The surface that the binder covers is a mixed one. Helix, strand and loop residues all contribute to it, with acidic and basic side chains set around a few greasy ones, so a binder has to answer charge as well as shape. It belongs to a DUF3870 domain-containing protein from Bacteria. The binder is an antibody Fv, made of a VH and a VL domain.

Target: MKEIKTVYFISYAKLPNNTSAGALLDYIGLGLYIDYQSGMIEDVAITLLTDEAKLYLKDLMVGFNLHERPLDELVQRIEFHYHGMSQKAIIVVLKAVYERYCHWKKENPTI

Starting design: VH: QVQLVQSGAEVRKPGASVKVSCKASGDFFGDAAISWVRQAPGQGLEWMGGIIPSKGTINYAQAFQGRVTITANESTSTAYMELSSLRSEDTAIYYCARSLRSQNFFAYWGAGTLVTVSS VL: DIQMTQSPSTLSASIGDRVTITCRASEGISSYLAWYQQKPGKAPKLLIYKAKWLFSGAPSRFSGSGSGTDFTLTISSLQPDDFATYYCQQYYSYPFTFGGGTKLEIK

Modelled complex:
Amino acid sequence: MKEIKTVYFISYAKLPNNTSAGALLDYIGLGLYIDYQSGMIEDVAITLLTDEAKLYLKDLMVGFNLHERPLDELVQRIEFHYHGMSQKAIIVVLKAVYERYCHWKKENPTI
Amino acid sequence: QVQLVQSGAEVRKPGASVKVSCKASGDFFGDAAISWVRQAPGQGLEWMGGIIPSKGTINYAQAFQGRVTITANESTSTAYMELSSLRSEDTAIYYCARSLRSQNFFAYWGAGTLVTVSS
Amino acid sequence: DIQMTQSPSTLSASIGDRVTITCRASEGISSYLAWYQQKPGKAPKLLIYKAKWLFSGAPSRFSGSGSGTDFTLTISSLQPDDFATYYCQQYYSYPFTFGGGTKLEIK
């Protein structure tokens, strides 16, 4: 019986001044809850967006497998489906989170 | 990887009740929906109801309203389904299934529990 | 309740064939549709969620399409492991409902 199998990685990116979120706060955060054995994204945390936008982005990302599929497929999913002003910032943060996860995973190969 | 371990096969007489358990491994037990789905011999799949343990949110299919009770114990990571007033038509395999957080598709499935109702 | 109608109920095909299974909802479900595979004596296994996204562990030869009321599951090149029964399921509104299933048999 396994007790804990997720890791959480979060990064932030600065928002352009001309977004509604940028007018209130300067940063957007994206966090991924990752099952490190399978590579599946179990949940996503997102700051500053409306509840509807957060749910839409979760629908795009939750269930994606970071070990089985290249990150570019998830990036393309966001590019095609999410046309908010924060799109580029979200993609930048997603790539940063992915790189940190991959580095951590490389440093922990026996898991 | 999430595993769902169900209790063993049950035999009951008509009019009795049965309680099936589903012990989940993995993270987020309280935040993910646990559903019960049955399959009569040679038939398709039928959703009976589900629970989100941390929220106490419970939904039942209308066909089972009044006969099914779904509960969960977060400390043991176990969900339960009790079906009362059993009839021979209730003979089926009863599956538990678990979603991911904030999702309602059935990502993980137990192996099923055969419940046989016979006189 | 939202009725899910699958067709065909039985499909015969050969290894290497392209196979298409359809599912129709009685009212709009947006893209909240899942596809499951079930082999005899086994629990169902999730293949596709949100109408088109391949779930972890599902082979890439499976794909899904559709939105609203009309949905398809496609197997691009049938393999021996793919002979099973397939179910669609809407998770748009309670009660969640399944299609009647499509049994995929070897020709």

The helices supply K58, D59, L60, R77 and H81. The strands supply D35, M40, E42 and D43, and loops such as the one holding V62, G63 and N65 fill the gaps. Residues are counted straight along each chain, not by an antibody numbering scheme. Structures and outcomes alike are computer estimates, and nothing here has been measured. For the starting design, the model finds no pose it can trust.

Round 1: VL Y49D

Q: VL Y49 is a framework residue just before CDR-L2. What happens when this large aromatic side chain becomes a short, acidic aspartate?

A: The predicted effect is negative, by a plain margin, and the starting design stays the best design so far. Neither version has a trustworthy pose, so no contact of Y49 or D49 can be read. The loss is therefore unexplained.

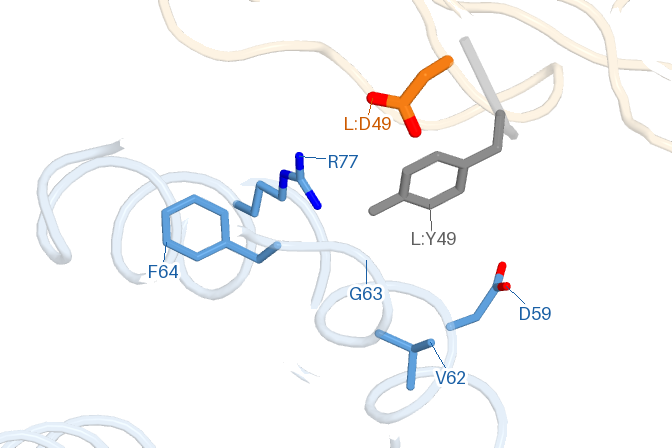
Close-up of VL Y49D, with the old side chain in gray, the new one in orange and target residues D59, V62, G63, F64 and R77 in blue. In every panel, a dashed line is a polar contact in that particular model; the discussion ignores those that don't recur across predictions.

Round 2: VH R101G, VL K50H/S56G

Q: Three substitutions arrive together. In CDR-H3, VH R101 gives up its long, charged side chain for glycine. In CDR-L2, VL K50 becomes histidine and S56 becomes glycine. Does the interface gain or lose?

A: This version is less likely to bind, by the model, and is not kept. The drop is plain, but again there is no reliable pose before or after, so the contacts explain nothing. Nor can the three substitutions be told apart.

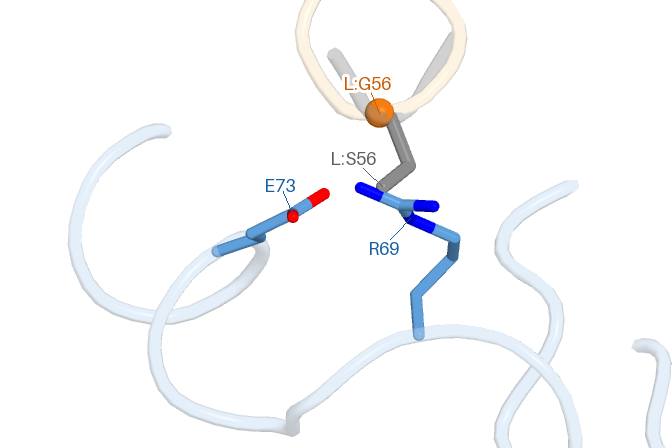
Close-up of VL S56G, with the old binder laid onto the new pose and target residues R69 and E73 drawn.

Round 3: VL L54Y

Q: VL L54 sits in the middle of CDR-L2. What does exchanging its greasy, branched side chain for tyrosine do?

A: It is predicted to improve binding by a large margin, and L54Y is carried forward in the best design so far. The model now settles on a pose, in which VL Y54 rests against the target's R69. No contact could be read for L54. A likely reason is that tyrosine, an aromatic ring with a polar hydroxyl, suits a charged arginine better than a purely greasy leucine does.

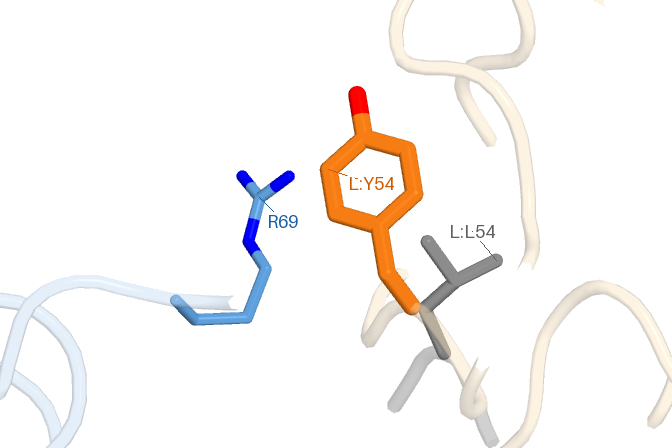
Close-up of VL L54Y, with target residue R69 drawn.

Round 4: VH F28H, VL W53G/Y54F

Q: VH F28 in CDR-H1 becomes histidine. In CDR-L2, VL W53 shrinks to glycine, and Y54 loses only its hydroxyl in becoming phenylalanine. How does the trio fare?

A: The combination is predicted to impair binding severely, and it is dropped. In the best design so far, F28 lies against the target's T6, Y33 and E42, W53 covers L60 and R77, and Y54 sits on R69. With the three substitutions, the trustworthy pose disappears. Glycine has no side chain with which to replace tryptophan's broad surface, which may be part of the cause, but the shares of the three cannot be separated.

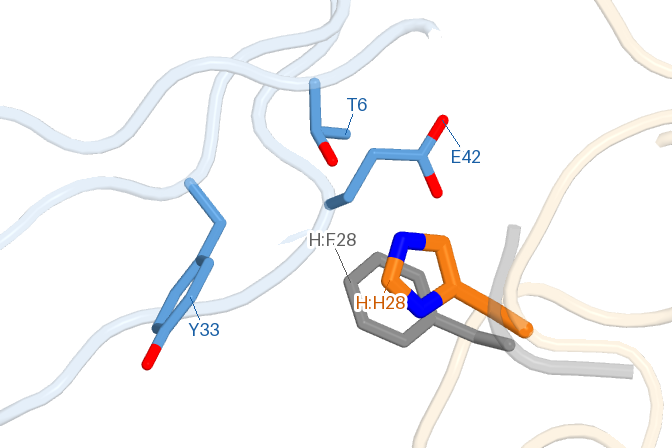
Close-up of VH F28H, with the variant laid onto the earlier design's pose and target residues T6, Y33 and E42 drawn.

Round 5: VH F28Y, VL Y49F/K50R

Q: These are three conservative exchanges. VH F28 in CDR-H1 gains a hydroxyl, VL Y49 in the framework loses one, and VL K50 in CDR-L2 becomes arginine, keeping its positive charge. Is the sum a gain or a loss?

A: A gain: the set is more likely to bind, by the model, and all three are carried forward. VL R50 keeps the salt bridge that K50 made with the target's D59. VL F49 still lies on G63 but gives up the H-bond that Y49 made to R77. VH Y28 touches K2, I4 and T6 only lightly, where F28 had firmer contacts with T6, Y33 and E42. Elsewhere, VH S77 gains an H-bond to K2. The kept charge pairing probably helps the design tolerate the changes, but the contacts do not show which substitution brings the improvement.

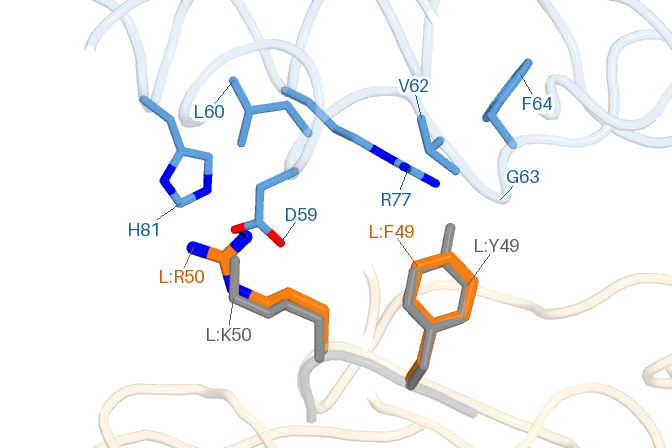
Close-up of VL Y49F/K50R, with target residues D59, L60, V62, G63, F64, R77 and H81 drawn.

Round 6: VH Y28F/Y108N, VL F55G

Q: VH Y28 returns to phenylalanine, VH Y108 in CDR-H3 becomes the smaller, polar asparagine, and VL F55 in CDR-L2 is cut back to glycine. What does the model make of this?

A: The predicted effect is strongly negative, and the best design so far is unchanged. VL F55 had rested on the target's M40, while G55 makes only a slight contact with E68. VH Y108 had brushed M40, and N108 has no lasting contact. VH F28 does sit more firmly on T6, and VH R98 gains a salt bridge with E42. VH Q103 trades an H-bond to the backbone of V62 for one to D59. Losing aromatic surface beside the greasy M40 is a reasonable suspect, though the substitutions came as a group.

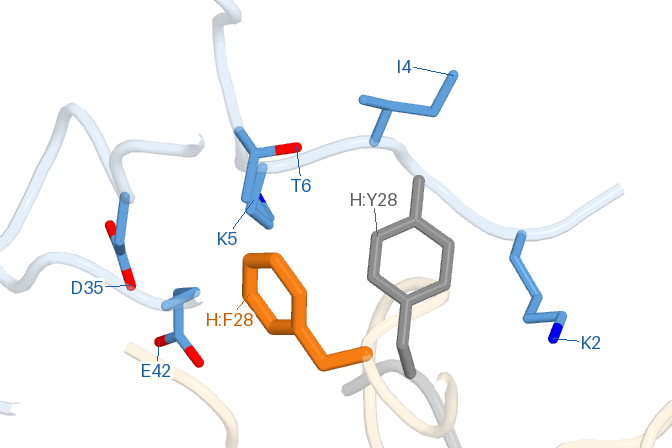
Close-up of VH Y28F, with target residues K2, I4, K5, T6, D35 and E42 drawn.

Round 7: VL W53F

Q: Here VL W53 in CDR-L2 changes alone, to phenylalanine, which is still aromatic but smaller. Is one ring as good as two?

A: Not in this prediction. The variant is far less likely to bind, by the model, and is set aside. W53 had covered the target's L60 and R77; with F53, no dependable pose remains. Since this is the only change, the loss belongs to it, and the likely reason is size: phenylalanine is aromatic too, but offers less surface.

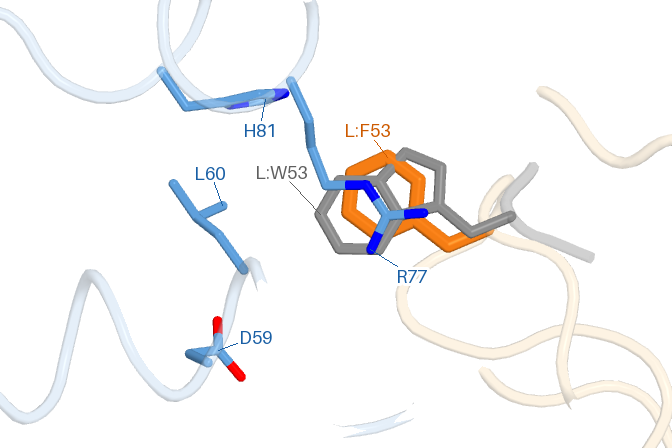
Close-up of VL W53F, with target residues D59, L60, R77 and H81 drawn.

Round 8: VH R101P/S102D, VL Y54F

Q: In CDR-H3, VH R101 becomes a rigid, uncharged proline and its neighbour S102 an acidic aspartate. In CDR-L2, VL Y54 becomes phenylalanine. Which way does the prediction move?

A: Sharply down, so none of the three is retained. Before, VH R101 lay against the target's acidic D43, S102 made slight contact with K58 and D59, and VL Y54 rested on R69. Afterwards the model commits to no pose. Taking a positive side chain away from an acidic partner plausibly hurts, but its part in the result cannot be isolated.

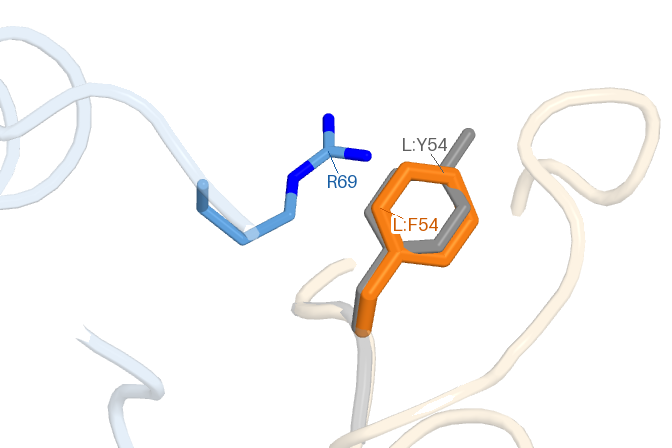
Close-up of VL Y54F, with the variant laid onto the earlier design's pose and target residue R69 drawn.

Round 9: VH D27N, VL Y32T/S56E

Q: VH D27 in CDR-H1 loses its charge as asparagine. VL Y32 in CDR-L1 becomes the much smaller threonine, and VL S56 in CDR-L2 becomes a longer, acidic glutamate. What follows?

A: The group is predicted to impair binding by a large margin, and the best design so far stands. VH D27 had only a light touch on the target's K2. VL Y32 both leaned on D59 and formed an H-bond with it, and VL S56 formed an H-bond to N65. None of these can be seen in the variant, which has no reliable pose. Threonine is too small to replace tyrosine's ring, a possible contributor among three.

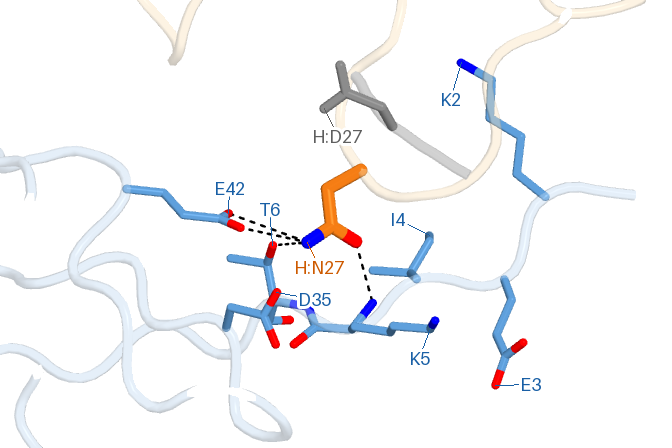
Close-up of VH D27N, with target residues K2, E3, I4, K5, T6, D35 and E42 drawn.

Round 10: VL F55Y

Q: VL F55 in CDR-L2 gains a hydroxyl and nothing else changes. Does it matter?

A: Hardly at all: predicted binding is about the same, so the substitution is not adopted. Both F55 and Y55 rest on the target's M40. The shared aromatic ring probably does most of the work here, which would leave the hydroxyl with little effect.

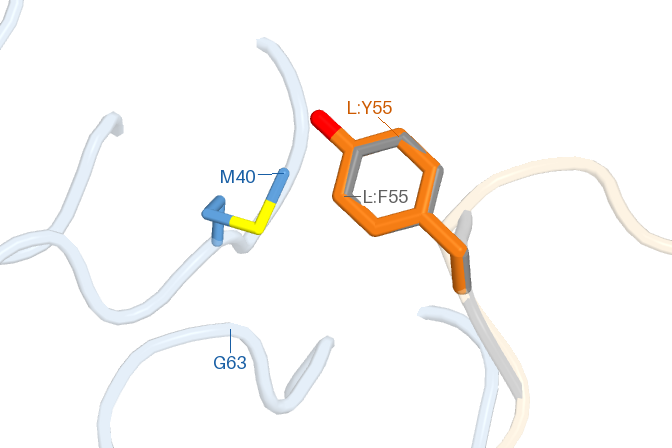
Close-up of VL F55Y, with target residues M40 and G63 drawn.

Round 11: VH D27S, VL F55Y/S56T

Q: F55Y returns with company. VH D27 in CDR-H1 becomes a small, neutral serine, and VL S56 in CDR-L2 becomes threonine, which keeps the hydroxyl and adds a methyl group. Does the trio do any better?

A: Yes. It is predicted to improve binding by a plain margin, and all three join the best design so far. VH S27 now lies against the target's E3, where D27 had only grazed K2. VL Y55 stays on M40, and T56 keeps the H-bond to N65. The H-bond from VH S77 to K2 is lost. Serine may approach acidic E3 more easily because it lacks aspartate's negative charge. F55Y made little difference alone, but the shares of D27S and S56T remain unseparated.

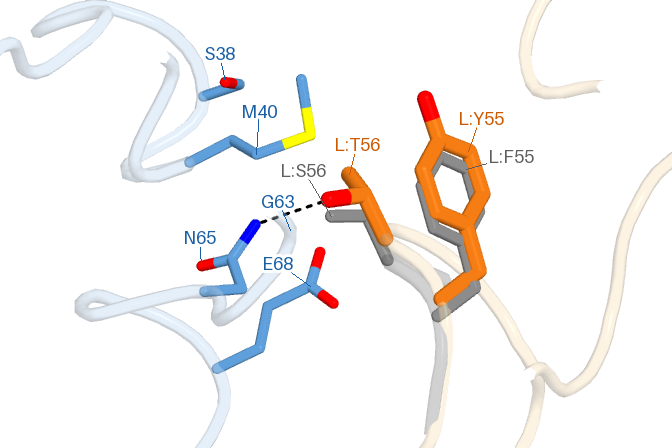
Close-up of VL F55Y/S56T, with target residues S38, M40, G63, N65 and E68 drawn.

Round 12: VH Y28K, VL W53V/T56P

Q: VH Y28 in CDR-H1 becomes a charged lysine. In CDR-L2, VL W53 becomes the small, greasy valine and T56 becomes proline. Better or worse?

A: The predicted effect is negative and large, and nothing is carried forward. In the best design so far, Y28 makes a slight contact with the target's E42, W53 covers L60 and R77, and T56 holds its H-bond to N65. The variant yields no pose to rely on. Valine is far smaller than tryptophan, and proline has no hydroxyl for the H-bond, so either could contribute.

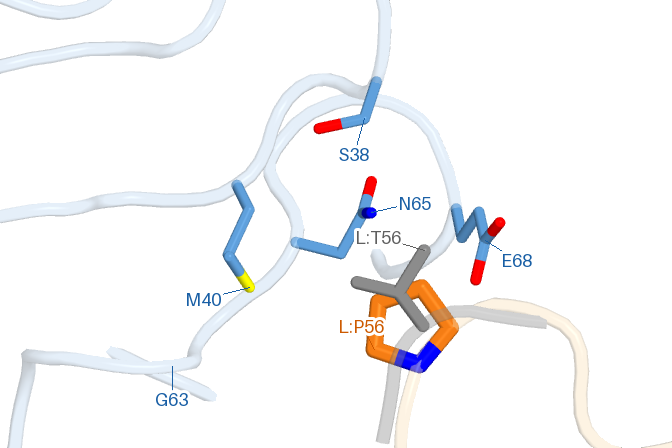
Close-up of VL T56P, with the variant laid onto the earlier design's pose and target residues S38, M40, G63, N65 and E68 drawn.

Round 13: VH R101L/Q103L, VL T56S

Q: Two polar CDR-H3 residues, VH R101 and Q103, both become greasy leucine, while VL T56 goes back to serine. Can greasier contacts serve as well?

A: By the model, this version is much less likely to bind, and it is rejected. The binder also sits differently on the target. VH R101 had lain on D43, but L101 rests on L55 and K58. VH Q103 had lain on V62 and used its side chain for H-bonds to the backbone of D59 and V62; L103 only lies on D59. VL S56 keeps the H-bond to N65 and adds contacts with M40 and G63. Leucine cannot make side-chain H-bonds, which may account for some of the loss.

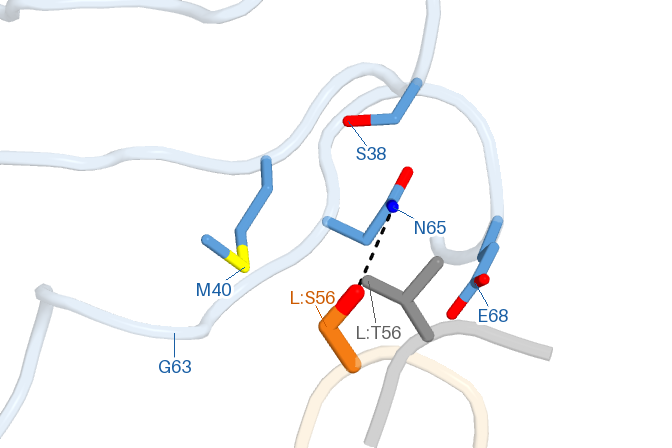
Close-up of VL T56S, with target residues S38, M40, G63, N65 and E68 drawn.

Round 14: VH Y28R/S102T, VL Y54S

Q: VH Y28 in CDR-H1 becomes a long, positive arginine, VH S102 in CDR-H3 gains a methyl group as threonine, and VL Y54 in CDR-L2 shrinks to serine. Where does the balance fall?

A: Well below the best design so far: the set is predicted to impair binding greatly and is discarded. This is despite real gains, since VH R28 forms a salt bridge with the target's D43 and both leans on and H-bonds to Y33. VH T102 still makes only slight contacts, now with L55 as well as K58 and D59. On the other side, VL S54 merely grazes G63 and R69, VL R50 loses its salt bridge with D59, and VH Q103 loses its H-bond to the backbone of V62 while settling on D59. Serine's lack of an aromatic ring may explain the weaker hold on R69, though not necessarily the whole result.

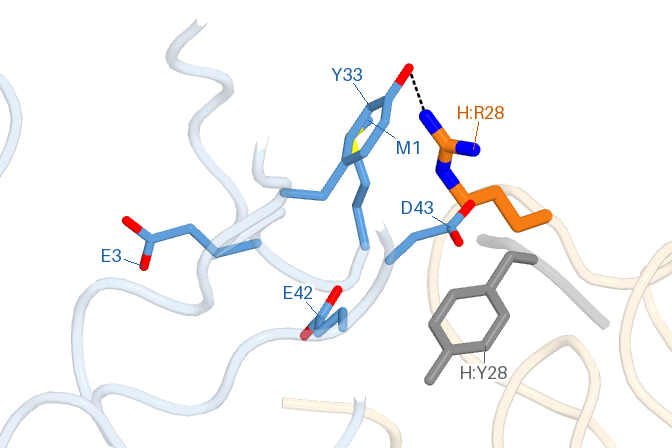
Close-up of VH Y28R, with target residues M1, E3, Y33, E42 and D43 drawn.

Round 15: VL T56A

Q: VL T56 changes alone, to alanine, losing its hydroxyl. How much does that one group count for?

A: Enough to notice: the variant is less likely to bind, by the model, a plain loss, and T56 stays. The H-bond to the target's N65 is gone, and A56 has only faint contacts with M40, N65 and E68. VH L100 also loses its place on M40. Alanine cannot form a side-chain H-bond, which probably explains at least part of the drop.

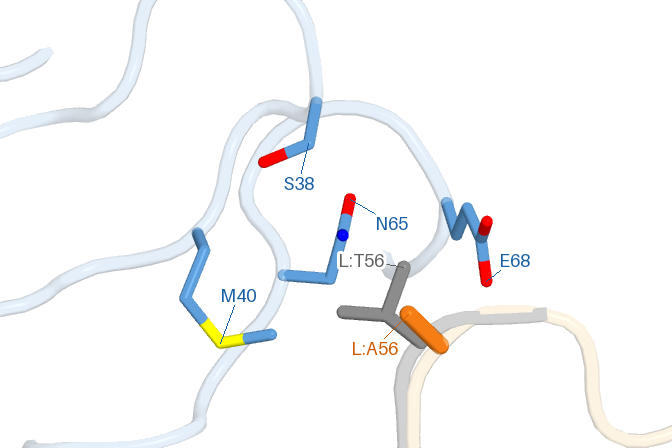
Close-up of VL T56A, with target residues S38, M40, N65 and E68 drawn.

Round 16: VH S27Q/Q103Y, VL Y54K

Q: VH S27 in CDR-H1 becomes the longer glutamine, VH Q103 in CDR-H3 becomes a bulky tyrosine, and VL Y54 in CDR-L2 becomes a positive lysine. Does the interface adapt?

A: The model says it does not. The predicted effect is strongly negative, and the best design so far is kept. S27 had lain on the target's E3, Q103 had held V62 and the backbone of D59 and V62, and Y54 had rested on R69. No trustworthy pose replaces these. Lysine facing R69 would set two positive charges near each other, one possible factor among three changes.

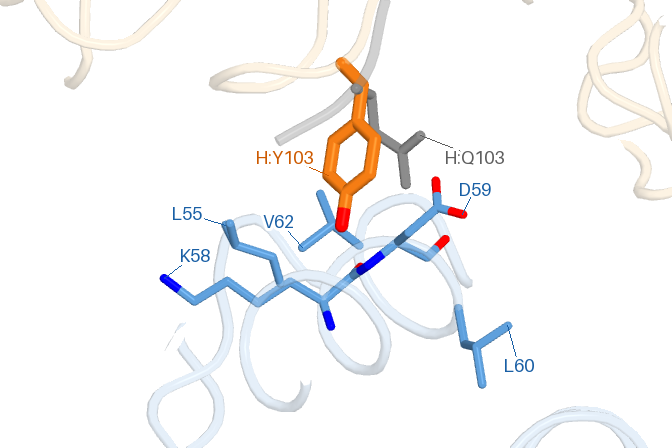
Close-up of VH Q103Y, with the variant laid onto the earlier design's pose and target residues L55, K58, D59, L60 and V62 drawn.

Round 17: VH L100I

Q: VH L100 in CDR-H3 becomes isoleucine, equally greasy and of the same size but branched in a different place. Are the two interchangeable?

A: Apparently not: the substitution alone is predicted to impair binding plainly, and L100 remains. Yet both side chains lie on the target's M40 and V62, so the listed contacts do not explain the loss. The different branching may fit less well, but that is only a guess.

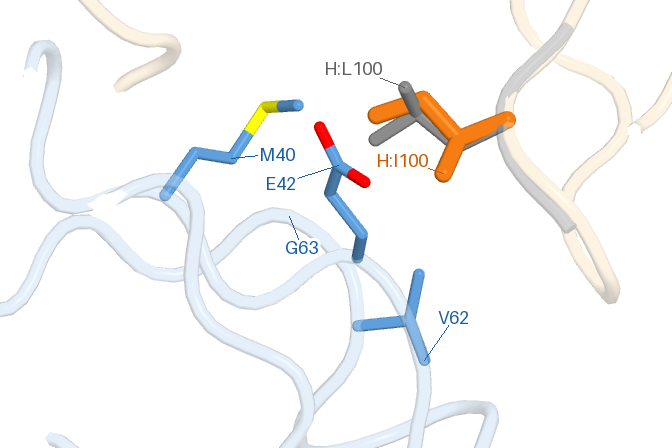
Close-up of VH L100I, with target residues M40, E42, V62 and G63 drawn.

Round 18: VH S27K/Y28W, VL W53I

Q: In CDR-H1, VH S27 becomes a positive lysine and Y28 the larger tryptophan. In CDR-L2, VL W53 becomes isoleucine. What is the result?

A: The combination is far less likely to bind, by the model, and is not taken up. S27 had lain on the target's E3, Y28 had grazed E42, and W53 had covered L60 and R77; the variant has no dependable pose. Isoleucine is greasy but much smaller than tryptophan and has no ring, a plausible weakness, although the CDR-H1 changes may matter too.

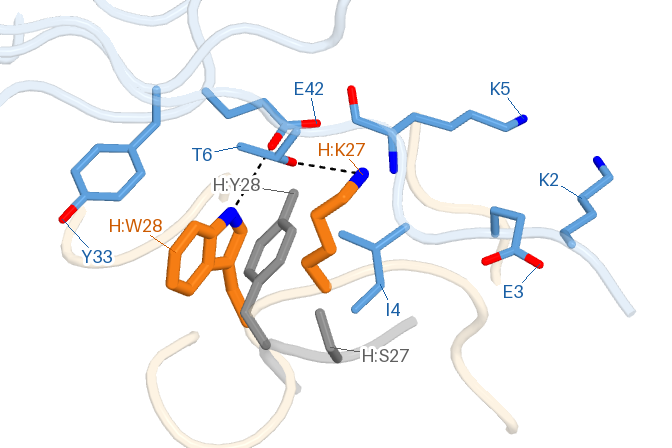
Close-up of VH S27K/Y28W, with target residues K2, E3, I4, K5, T6, Y33 and E42 drawn.

What the predictions favor

The overall best is the design from round 11, which carries VH D27S/F28Y and VL Y49F/K50R/L54Y/F55Y/S56T. It is predicted to bind far better than the starting design, with a confidently modelled interface.

Final design: VH: QVQLVQSGAEVRKPGASVKVSCKASGSYFGDAAISWVRQAPGQGLEWMGGIIPSKGTINYAQAFQGRVTITANESTSTAYMELSSLRSEDTAIYYCARSLRSQNFFAYWGAGTLVTVSS VL: DIQMTQSPSTLSASIGDRVTITCRASEGISSYLAWYQQKPGKAPKLLIFRAKWYYTGAPSRFSGSGSGTDFTLTISSLQPDDFATYYCQQYYSYPFTFGGGTKLEIK

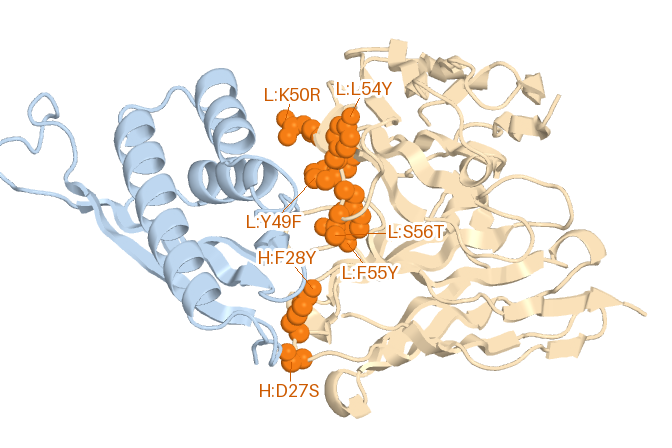
The whole final complex, with the target in pale blue, the binder in pale orange and the side chains that differ from the start shown as orange spheres.

On these predictions, CDR-L2 carries much of the interface. VL position 53 wants tryptophan over the target's L60 and R77: phenylalanine alone fails badly, and glycine, valine and isoleucine fail in company. Position 54 favors tyrosine against R69. Its gain over leucine is clear, while phenylalanine, serine and lysine appear only in failing groups. Position 55 accepts phenylalanine or tyrosine on M40, and glycine there is suspect. Position 56 wants a hydroxyl for N65. Threonine beats alanine in a clean comparison, but its edge over serine is not isolated. At position 50, a positive side chain pairs with D59, and arginine is in the best design.

Around this core, VL Y32 also serves D59, and VL G57 adds an H-bond from its own backbone to E68. In CDR-H3, leucine at VH 100 is preferred to isoleucine over M40 and V62. VH R101 beside D43 and VH Q103 at D59 and V62 are worth keeping, though every replacement was tried alongside others. In CDR-H1, small, neutral S27 suits E3, while position 28 remains unclear, because even new contacts to Y33 and D43 came with a poor overall result.

What to avoid, then, is shrinking the aromatic side chains of CDR-L2, removing the hydroxyl at VL 56, and trading the polar residues of CDR-H3 for greasy ones, the last with less certainty. A new contact is no guarantee of a better prediction, and neither is an unchanged one.